Side-chain swaps in a minibinder against RuvC

The target is the bacterial crossover junction endodeoxyribonuclease RuvC.

Target sequence: MRTGYGIVDVRGNAVAPVAWGVIRTERDGSFPDRLHTIHRELSELILLHRPTEAAVEKVFLAKNASSALKLGQARGAAIVACRAHGLAVHEYSAREIKSAATGYGAAPKEQVAGMVARLLGIREPVPEDASDALAMAFCRAVTRDLG

Starting binder sequence: SIVIEALGFSYNPNGASASDADDVTGVHPAITARERERERERNRPTPERYRELIRKTLRTQREFHEELVREDPNGPLARGLAYVRALEAQ

The predicted pose of the binder on its target:
């Protein structure tokens, strides 16, 4: 079980990366412990970096009931961490996220990952789950209304 | 107005791959949380600067697609670029 996170900041005419990575919940831990780890580590990241908003992918039915339940529970732990710190939570479809990143809503994931790295100026390799999370954050950054 | 760090979250229930052992994390430590707050205040985007961000994003997207297709002209990524170019030519 892997959970990616990505934090970006809008500065003038640019989107800058702040932090990204993967929350590891170790295969041997119980599922409740894995949910607790997700919540705890996201809370720590929120306190450290002080983001103001969160972006998550809209939930779709998984191929099997077990995966769907685990996805919902893990997503719930993450959303509760965000709301406990006052972050507005925004949901985007996979098509919206891909379109924001690449200009093409049906783009392959590898193309999305390559584009996100370029757009953010990240030269290091980015793990798949972190790249997905950065894409969600980028989508929020470029689709918001100006105040 | 726009003062934002956005947090994205992804979940992979089957992601116990070998890449877990070599995962790379990134933090830009030259900017602390306090410095980021001050920088937000200084660099708050105007509507025109935000529109410029969108224009730059579209340009970067097109350029990246063009580069990928040069490396693999008959690959699956070429279909996406051909579609984008066709739209832009209208």
């Amino acid at each position: 079980m892997r959970t990616g996170y990505g934090i970006v900041d809008v500065r003038g005419n640019a989107v800058a990366p702040v932090a990204w990575g993967v929350i590891r919940t170790e295969r041997d831990g119980s599922f409740p412990d894995r949910l607790h780890t997700i919540h705890r580590e996201l809370s720590e990241l929120i306190l450290l970096h002080r983001p103001t908003e969160a972006a998550v992918e809209k939930v779709f039915l998984a191929k099997n009931a077990s995966s769907a339940l685990k996805l919902g529970q893990a997503r719930g732990a993450a959303i509760v961490a965000c709301r406990a710190h006052g972050l507005a939570v925004h949901e985007y479809s996979a098509r919206e996220i891909k379109s924001a990143a690449t200009g093409y809503g049906a783009a392959p994931k590898e193309q999305v990952a390559g584009m996100v790295a370029r757009l953010l100026g990240i030269r290091e390799p980015v793990p798949e789950d972190a790249s997905d999370a950065l894409a969600m954050a980028f989508c929020r950054a470029v689709t918001r209304d100006l105040g | 107005s726009i003062v934002i760090e956005a947090l994205g979250f992804s979940y992979n229930p089957n992601g116990a791959s070998a890449s877990d052992a070599d995962d790379v994390t990134g933090v830009h430590p030259a900017i602390t949380a306090r410095e980021r707050e001050r920088e937000r205040e200084r660099n708050r985007p105007t509507p025109e600067r935000y529109r410029e961000l969108i224009r730059k994003t579209l340009r970067t997207q097109r350029e990246f697609h063009e580069e990928l297709v040069r490396e693999d002209p008959n690959g699956p990524l070429a279909r996406g670029l051909a579609y984008v170019r066709a739209l832009e030519a209208q």

All structures and binding effects here are computed estimates that await experimental confirmation.

The first candidate is L7A+R49H. Binder L7, in the first strand, touches target I7 and I46, while binder R49, in the second helix, rests on target G12 and N13. For this binder, the pair is predicted to hinder binding. No reliable pose emerges, though alanine plausibly leaves a hydrophobic space unfilled. The start remains the working design.

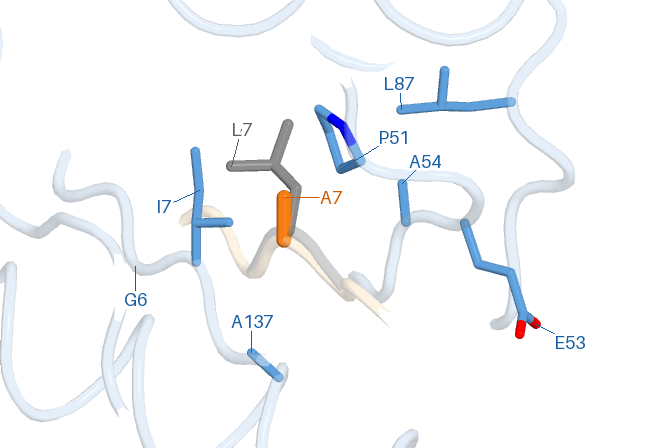
L7A near target I7 and A54, with the old side chain gray, the new one orange and target residues blue. Throughout, dashed lines are the polar contacts of just the one model drawn; the text goes by what most predictions agree on, which may be fewer bonds.

Next comes S10Y+N12I. Binder S10 hydrogen-bonds to the backbone of target G4 and D129, and binder N12 to that of target R2. With these swaps, the complex is expected to form less readily. The binder cannot be placed with confidence; two bulkier groups may crowd the strand's end.

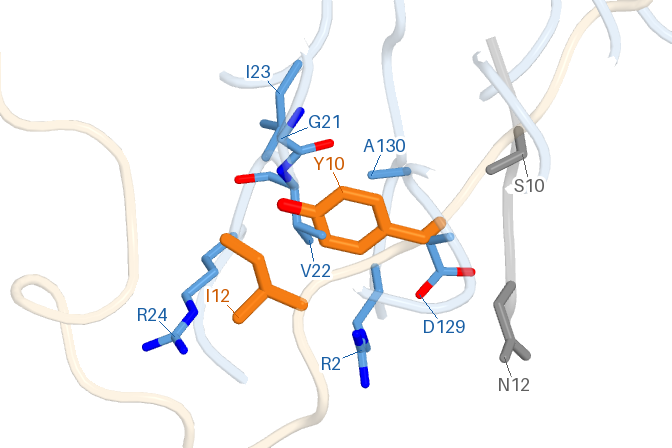
S10Y+N12I laid onto the earlier pose, near target R2 and D129.

G26Y+H28R alters a binder loop whose backbone pairs with target W20 and V18. The variant is modelled as a worse binder than the working design. Its pose is uncertain, so contacts cannot explain why.

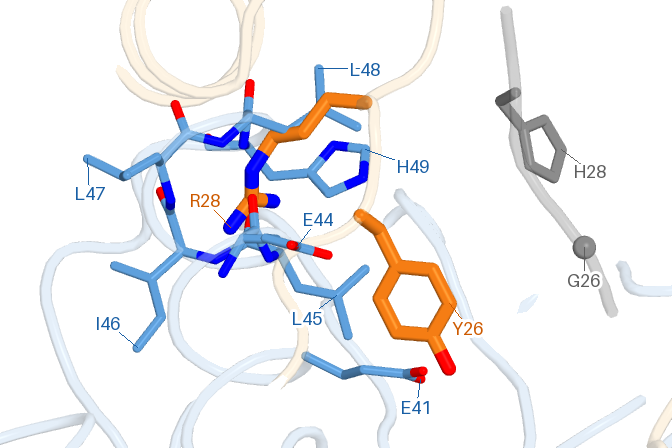
G26Y+H28R laid onto the earlier pose, near target L45, L48 and H49.

F9L+H28R repeats that histidine swap and replaces a strand phenylalanine lying against target T3, I38, L42 and A78. The pair seems to diminish predicted affinity. Again there is no dependable pose. Leucine may fill less space than the ring, but H28R could also be responsible.

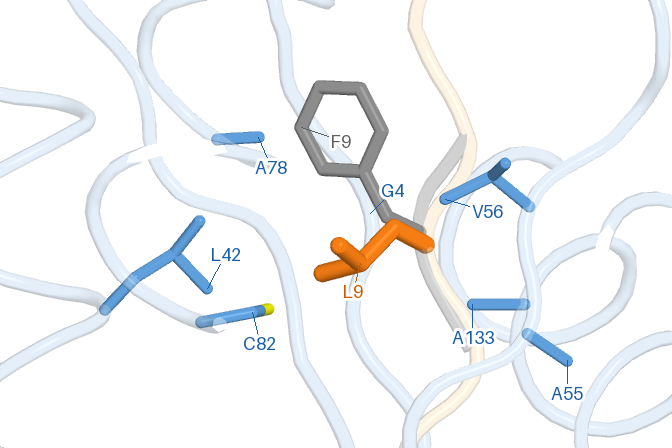
F9L near target L42, V56 and A78.

In E5I+Y83R, the binder's strand residue E5 starts beside the like-charged target D9, and its third-helix Y83 touches target Y104. In terms of computed binding, this is an improvement, and it becomes the working design. The pose shifts: binder I5 nestles against target I7, P51 and A54, while binder R83 touches target Y104 and hydrogen-bonds to the G103 backbone. Trading charge repulsion for hydrophobic packing probably helps, though neither swap is tested alone.

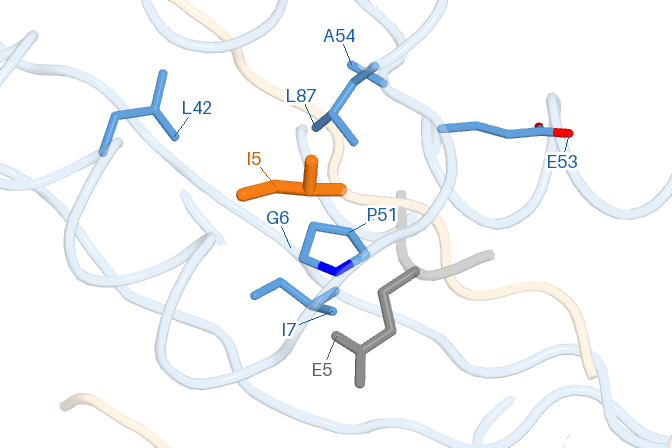
E5I near target I7, P51 and A54, with the old binder laid onto the new pose.

S10P+P45G replaces binder S10, now hydrogen-bonded to target R2 and D129, and loop residue P45, which only grazes the target. The pair is a predicted loss for binding. Binder P10 merely leans on target R2, and the pose moves. Proline cannot donate a backbone hydrogen bond, and glycine may loosen the loop; either could matter.

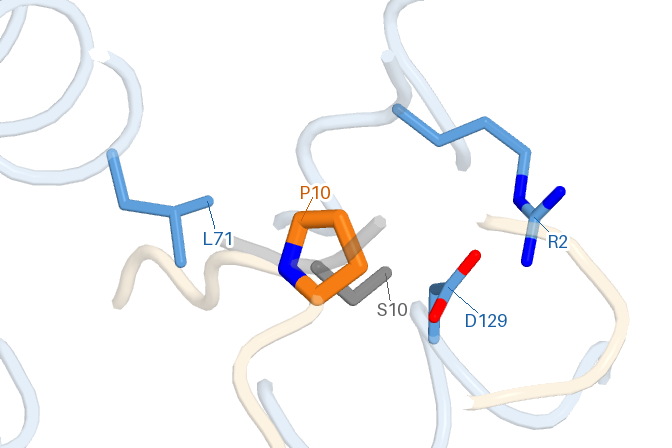
S10P near target R2, L71 and D129.

I4W+F9I changes two strand residues: binder I4 sits against target V8, A137, R140 and A141, and binder F9 against target T3, A74, R75 and A78. For this binder, the swaps are expected to hinder binding. Both new side chains make only glancing contact, suggesting that tryptophan is too large for one site and isoleucine poorly shaped for the other.

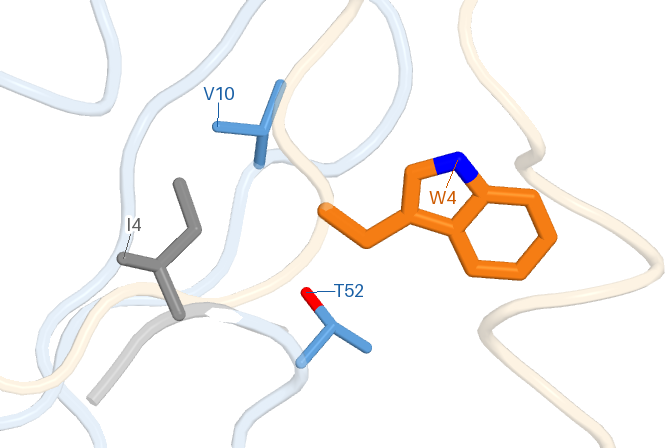
I4W near target V10 and T52, with the old binder laid onto the new pose.

In A6K+F64M, binder A6 starts tucked against target A55, M136 and A137, while binder F64, in the second helix, covers target G114, M115 and R118. With these swaps, the modelled complex forms far less readily. No trustworthy pose results, but a long, charged lysine seems ill suited to alanine's tight, nonpolar niche.

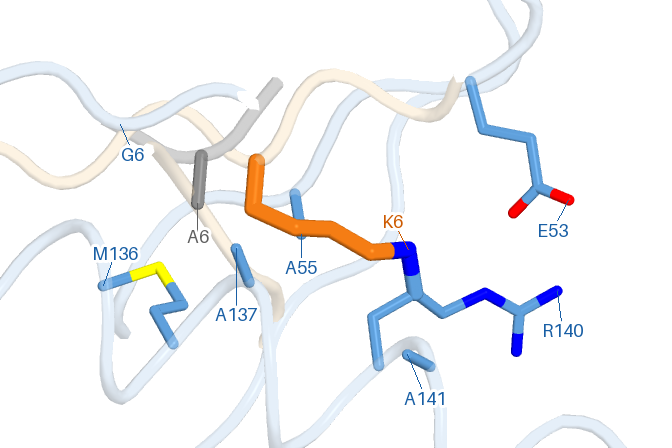
A6K near target A55, M136 and A137.

F9R+R83K replaces the binder's ring beside target A74 and A78 and its arginine beside target G103 and Y104. The variant is predicted to bind worse than the working design. Binder R9 forms a salt bridge with target E57 but nears the positive target K109, and binder K83 has no lasting contact. The bridge apparently cannot repay the lost interactions.

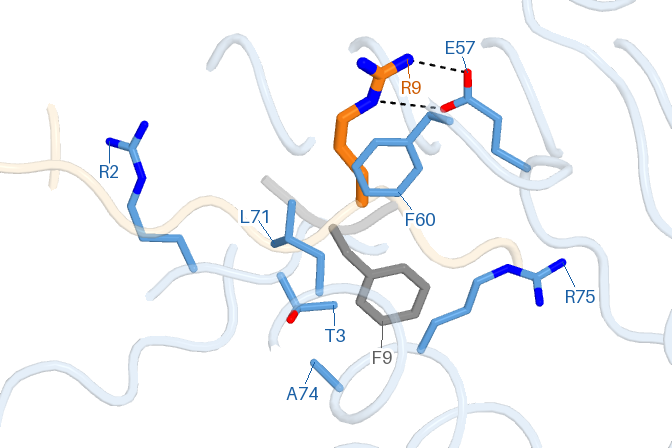
F9R near target E57, F60 and A74.

I5L+G8K changes binder I5, lodged against target I7, P51 and A54, and binder G8, which pairs with the target G4 backbone. The swaps seem to leave predicted affinity intact and are not kept. Binder L5 finds similar hydrophobic partners. Binder K8 forms a salt bridge with target D132, perhaps offset by repulsion from target K109.

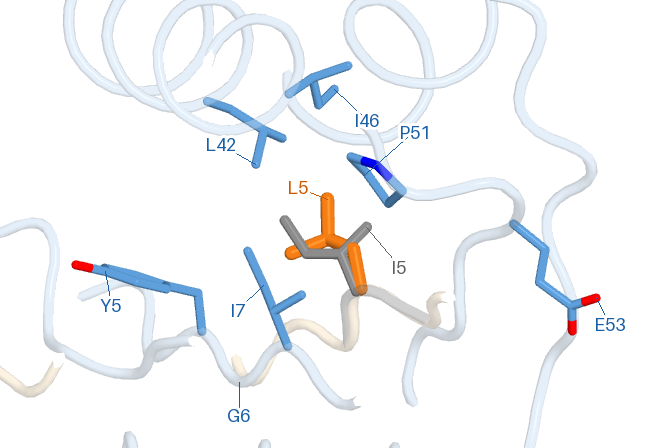
I5L near target I7, L42, I46 and P51.

S10P+D22R replaces the serine bonded to target R2 and D129, along with binder D22, a second-strand residue that skims target V22, R24 and P127. In terms of computed binding, this is an improvement, and both swaps carry forward. Binder R22 lies against target W20 and forms a salt bridge with target E124, while binder P10 touches target D129. Since S10P earlier appeared in a losing pair, arginine is the likelier contributor.

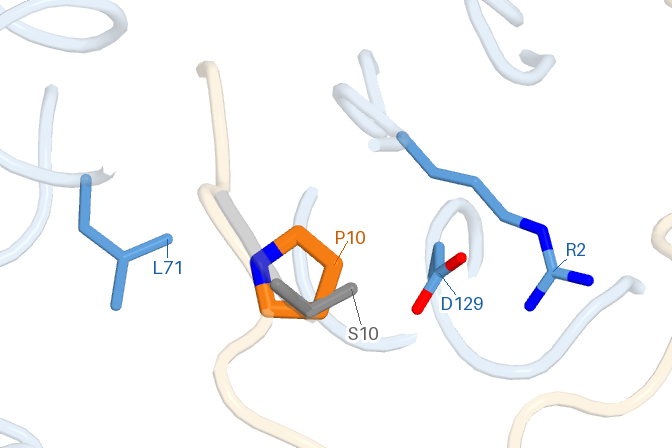
S10P beside target R2, L71 and D129.

R22D+R49D puts acids in place of binder R22, the partner of target W20 and E124, and binder R49, which touches target G12 and N13. This is a large predicted loss for binding. Neither aspartate holds a contact, and the pose shifts, shedding some first-strand pairing. Shorter reach and reversed charge may both contribute.

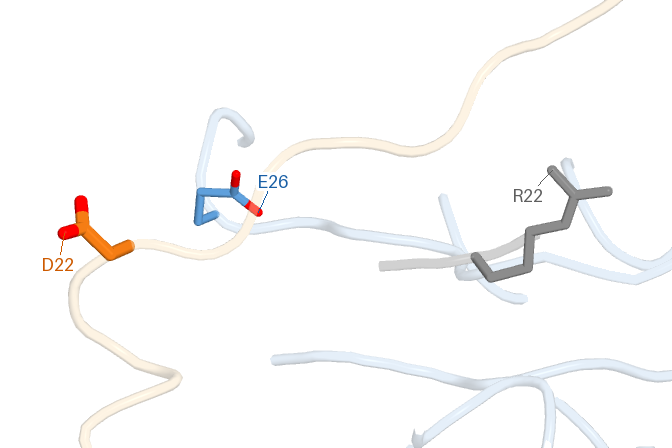
R22D near target E26, with the old binder laid onto the new pose.

I2V+R22D combines the same reversal at position 22 with trimming binder I2, which pairs with target V10 and touches target R144. For this binder, the swaps are predicted to hinder binding. Binder V2 keeps those contacts, while binder D22 bridges to target R2 instead of E124. A second setback involving R22D suggests that arginine is preferable, without isolating it.

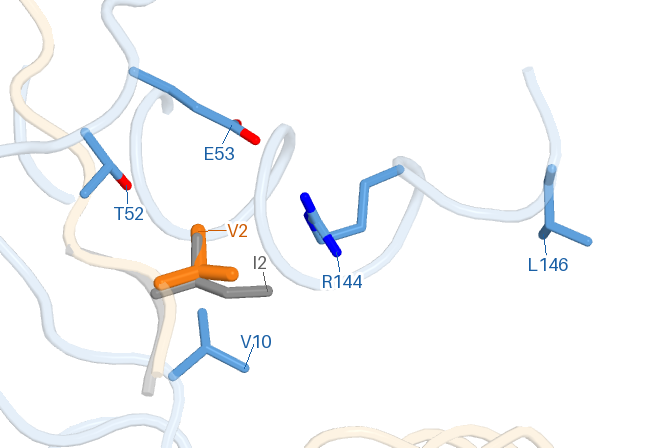
I2V near target V10, E53 and R144.

L53R+F64L alters the second helix, where binder L53 meets target N13, A14 and V15, and binder F64 meets target G114, M115 and R118. With these swaps, the complex is expected to form far less readily. In the shifted pose, binder R53 finds no stable partner and binder L64 just brushes target M115. The helix probably needs its hydrophobic face.

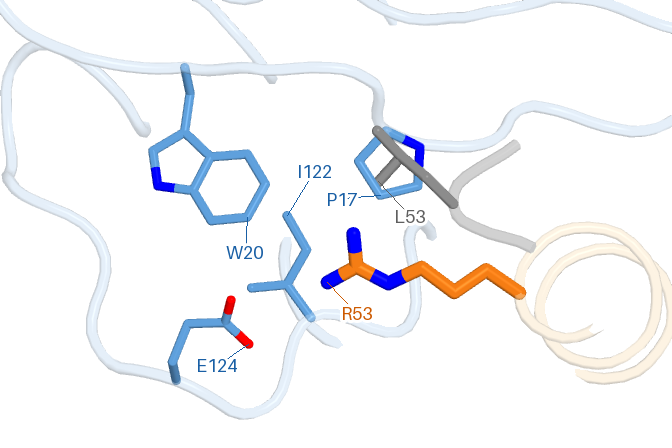
L53R near target P17, W20 and E124, with the old binder laid onto the new pose.

P10S+L77A changes binder P10, which touches target D129, and binder L77, a third-helix residue against target Q111. The variant is modelled as a better binder and becomes the working design. The restored serine hydrogen-bonds to target R2 and D129, while alanine scarcely reaches target Q111. The recovered bonds are a plausible explanation, although L77A may contribute.

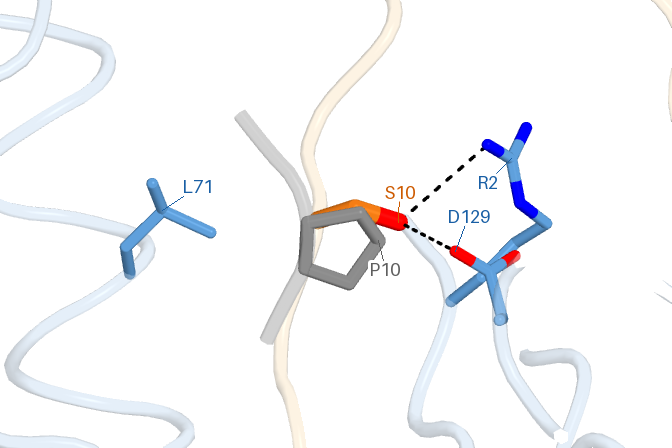
P10S near target R2, L71 and D129.

A6G+P47S removes the binder's methyl group against target A55, M136 and A137, and a second-helix proline in faint contact with target L146. The pair seems to diminish predicted affinity. Binder G6 retains backbone pairing but loses the packing, and binder S47 makes no consistent contact. Together with the lysine candidate, this suggests that alanine fits position 6 closely.

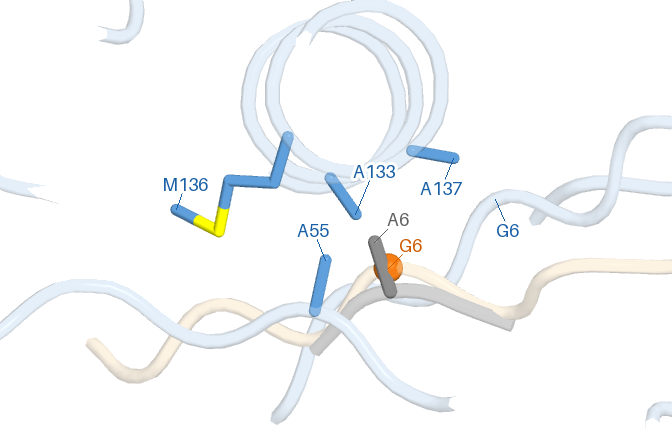
A6G near target A55, M136 and A137.

I2L+G80I changes binder I2, beside target V10 and R144, and binder G80, which lightly touches target Y104 from the third helix. In terms of computed binding, this is a large step backward. Binder L2 keeps its partners, but binder I80 has no settled contact and the pose shifts. Added bulk at position 80 may disturb how the helix sits.

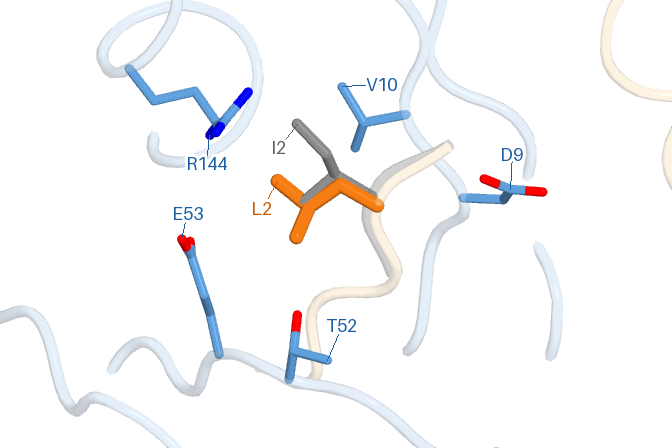
I2L near target V10, E53 and R144.

G8K+P45L replaces binder G8, paired with target G4, and binder P45, loosely adjacent to target V10, G12 and L146. The pair is predicted to be binding-neutral and is not kept. Binder L45 touches target V10, and binder K8 again sits near both target D132 and K109, where attraction and repulsion may cancel.

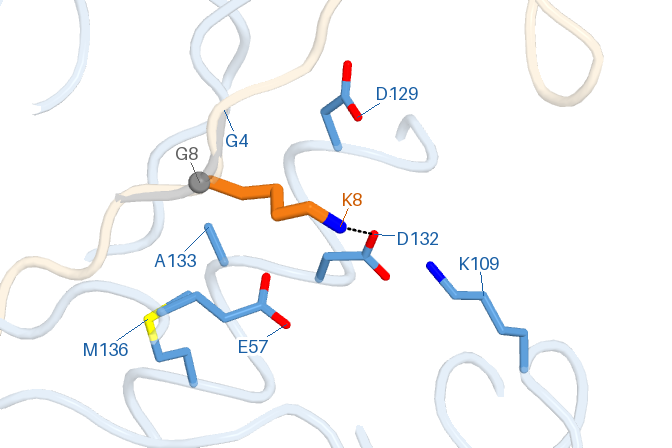
G8K near target K109, D132 and A133.

The best design overall carries E5I+D22R+L77A+Y83R. It is predicted to bind far better than the start, with a confidently modelled interface.

Its sequence: SIVIIALGFSYNPNGASASDARDVTGVHPAITARERERERERNRPTPERYRELIRKTLRTQREFHEELVREDPNGPAARGLARVRALEAQ

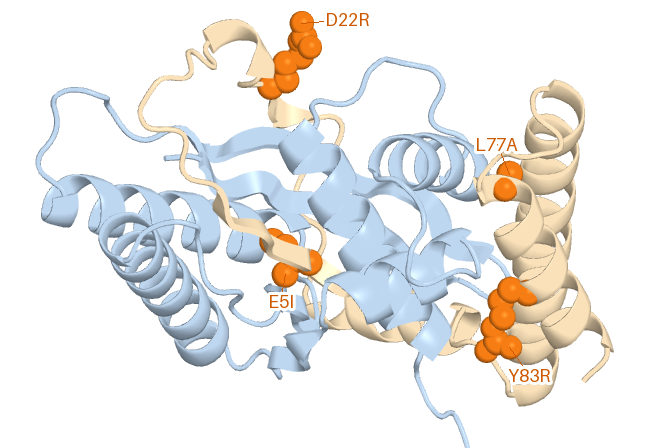
The whole final complex, with the target pale blue, the binder pale orange and side chains that differ from the start as orange spheres.

The predictions favor a binder whose first strand pairs with target strands on both sides and fills the neighboring nonpolar sites. On the binder, that means isoleucine at 4, isoleucine or leucine at 5, alanine at 6, leucine at 7 and phenylalanine at 9, followed by a hydrogen-bonding serine at 10. Position 8 tolerates lysine without evident benefit. In the second helix, the predictions favor hydrophobic L53 and aromatic F64, facing target A14 and M115 respectively.

Arginines at binder positions 22 and 83 and alanine at 77 accompany predicted gains, but none is a firm contact in the final model, and every swap was tested with a partner, so individual credit remains uncertain. The predictions argue against an acid at position 5, charges at the nonpolar positions 6, 9 and 53, added bulk at 4 or 80, and smaller replacements for the hydrophobic anchors.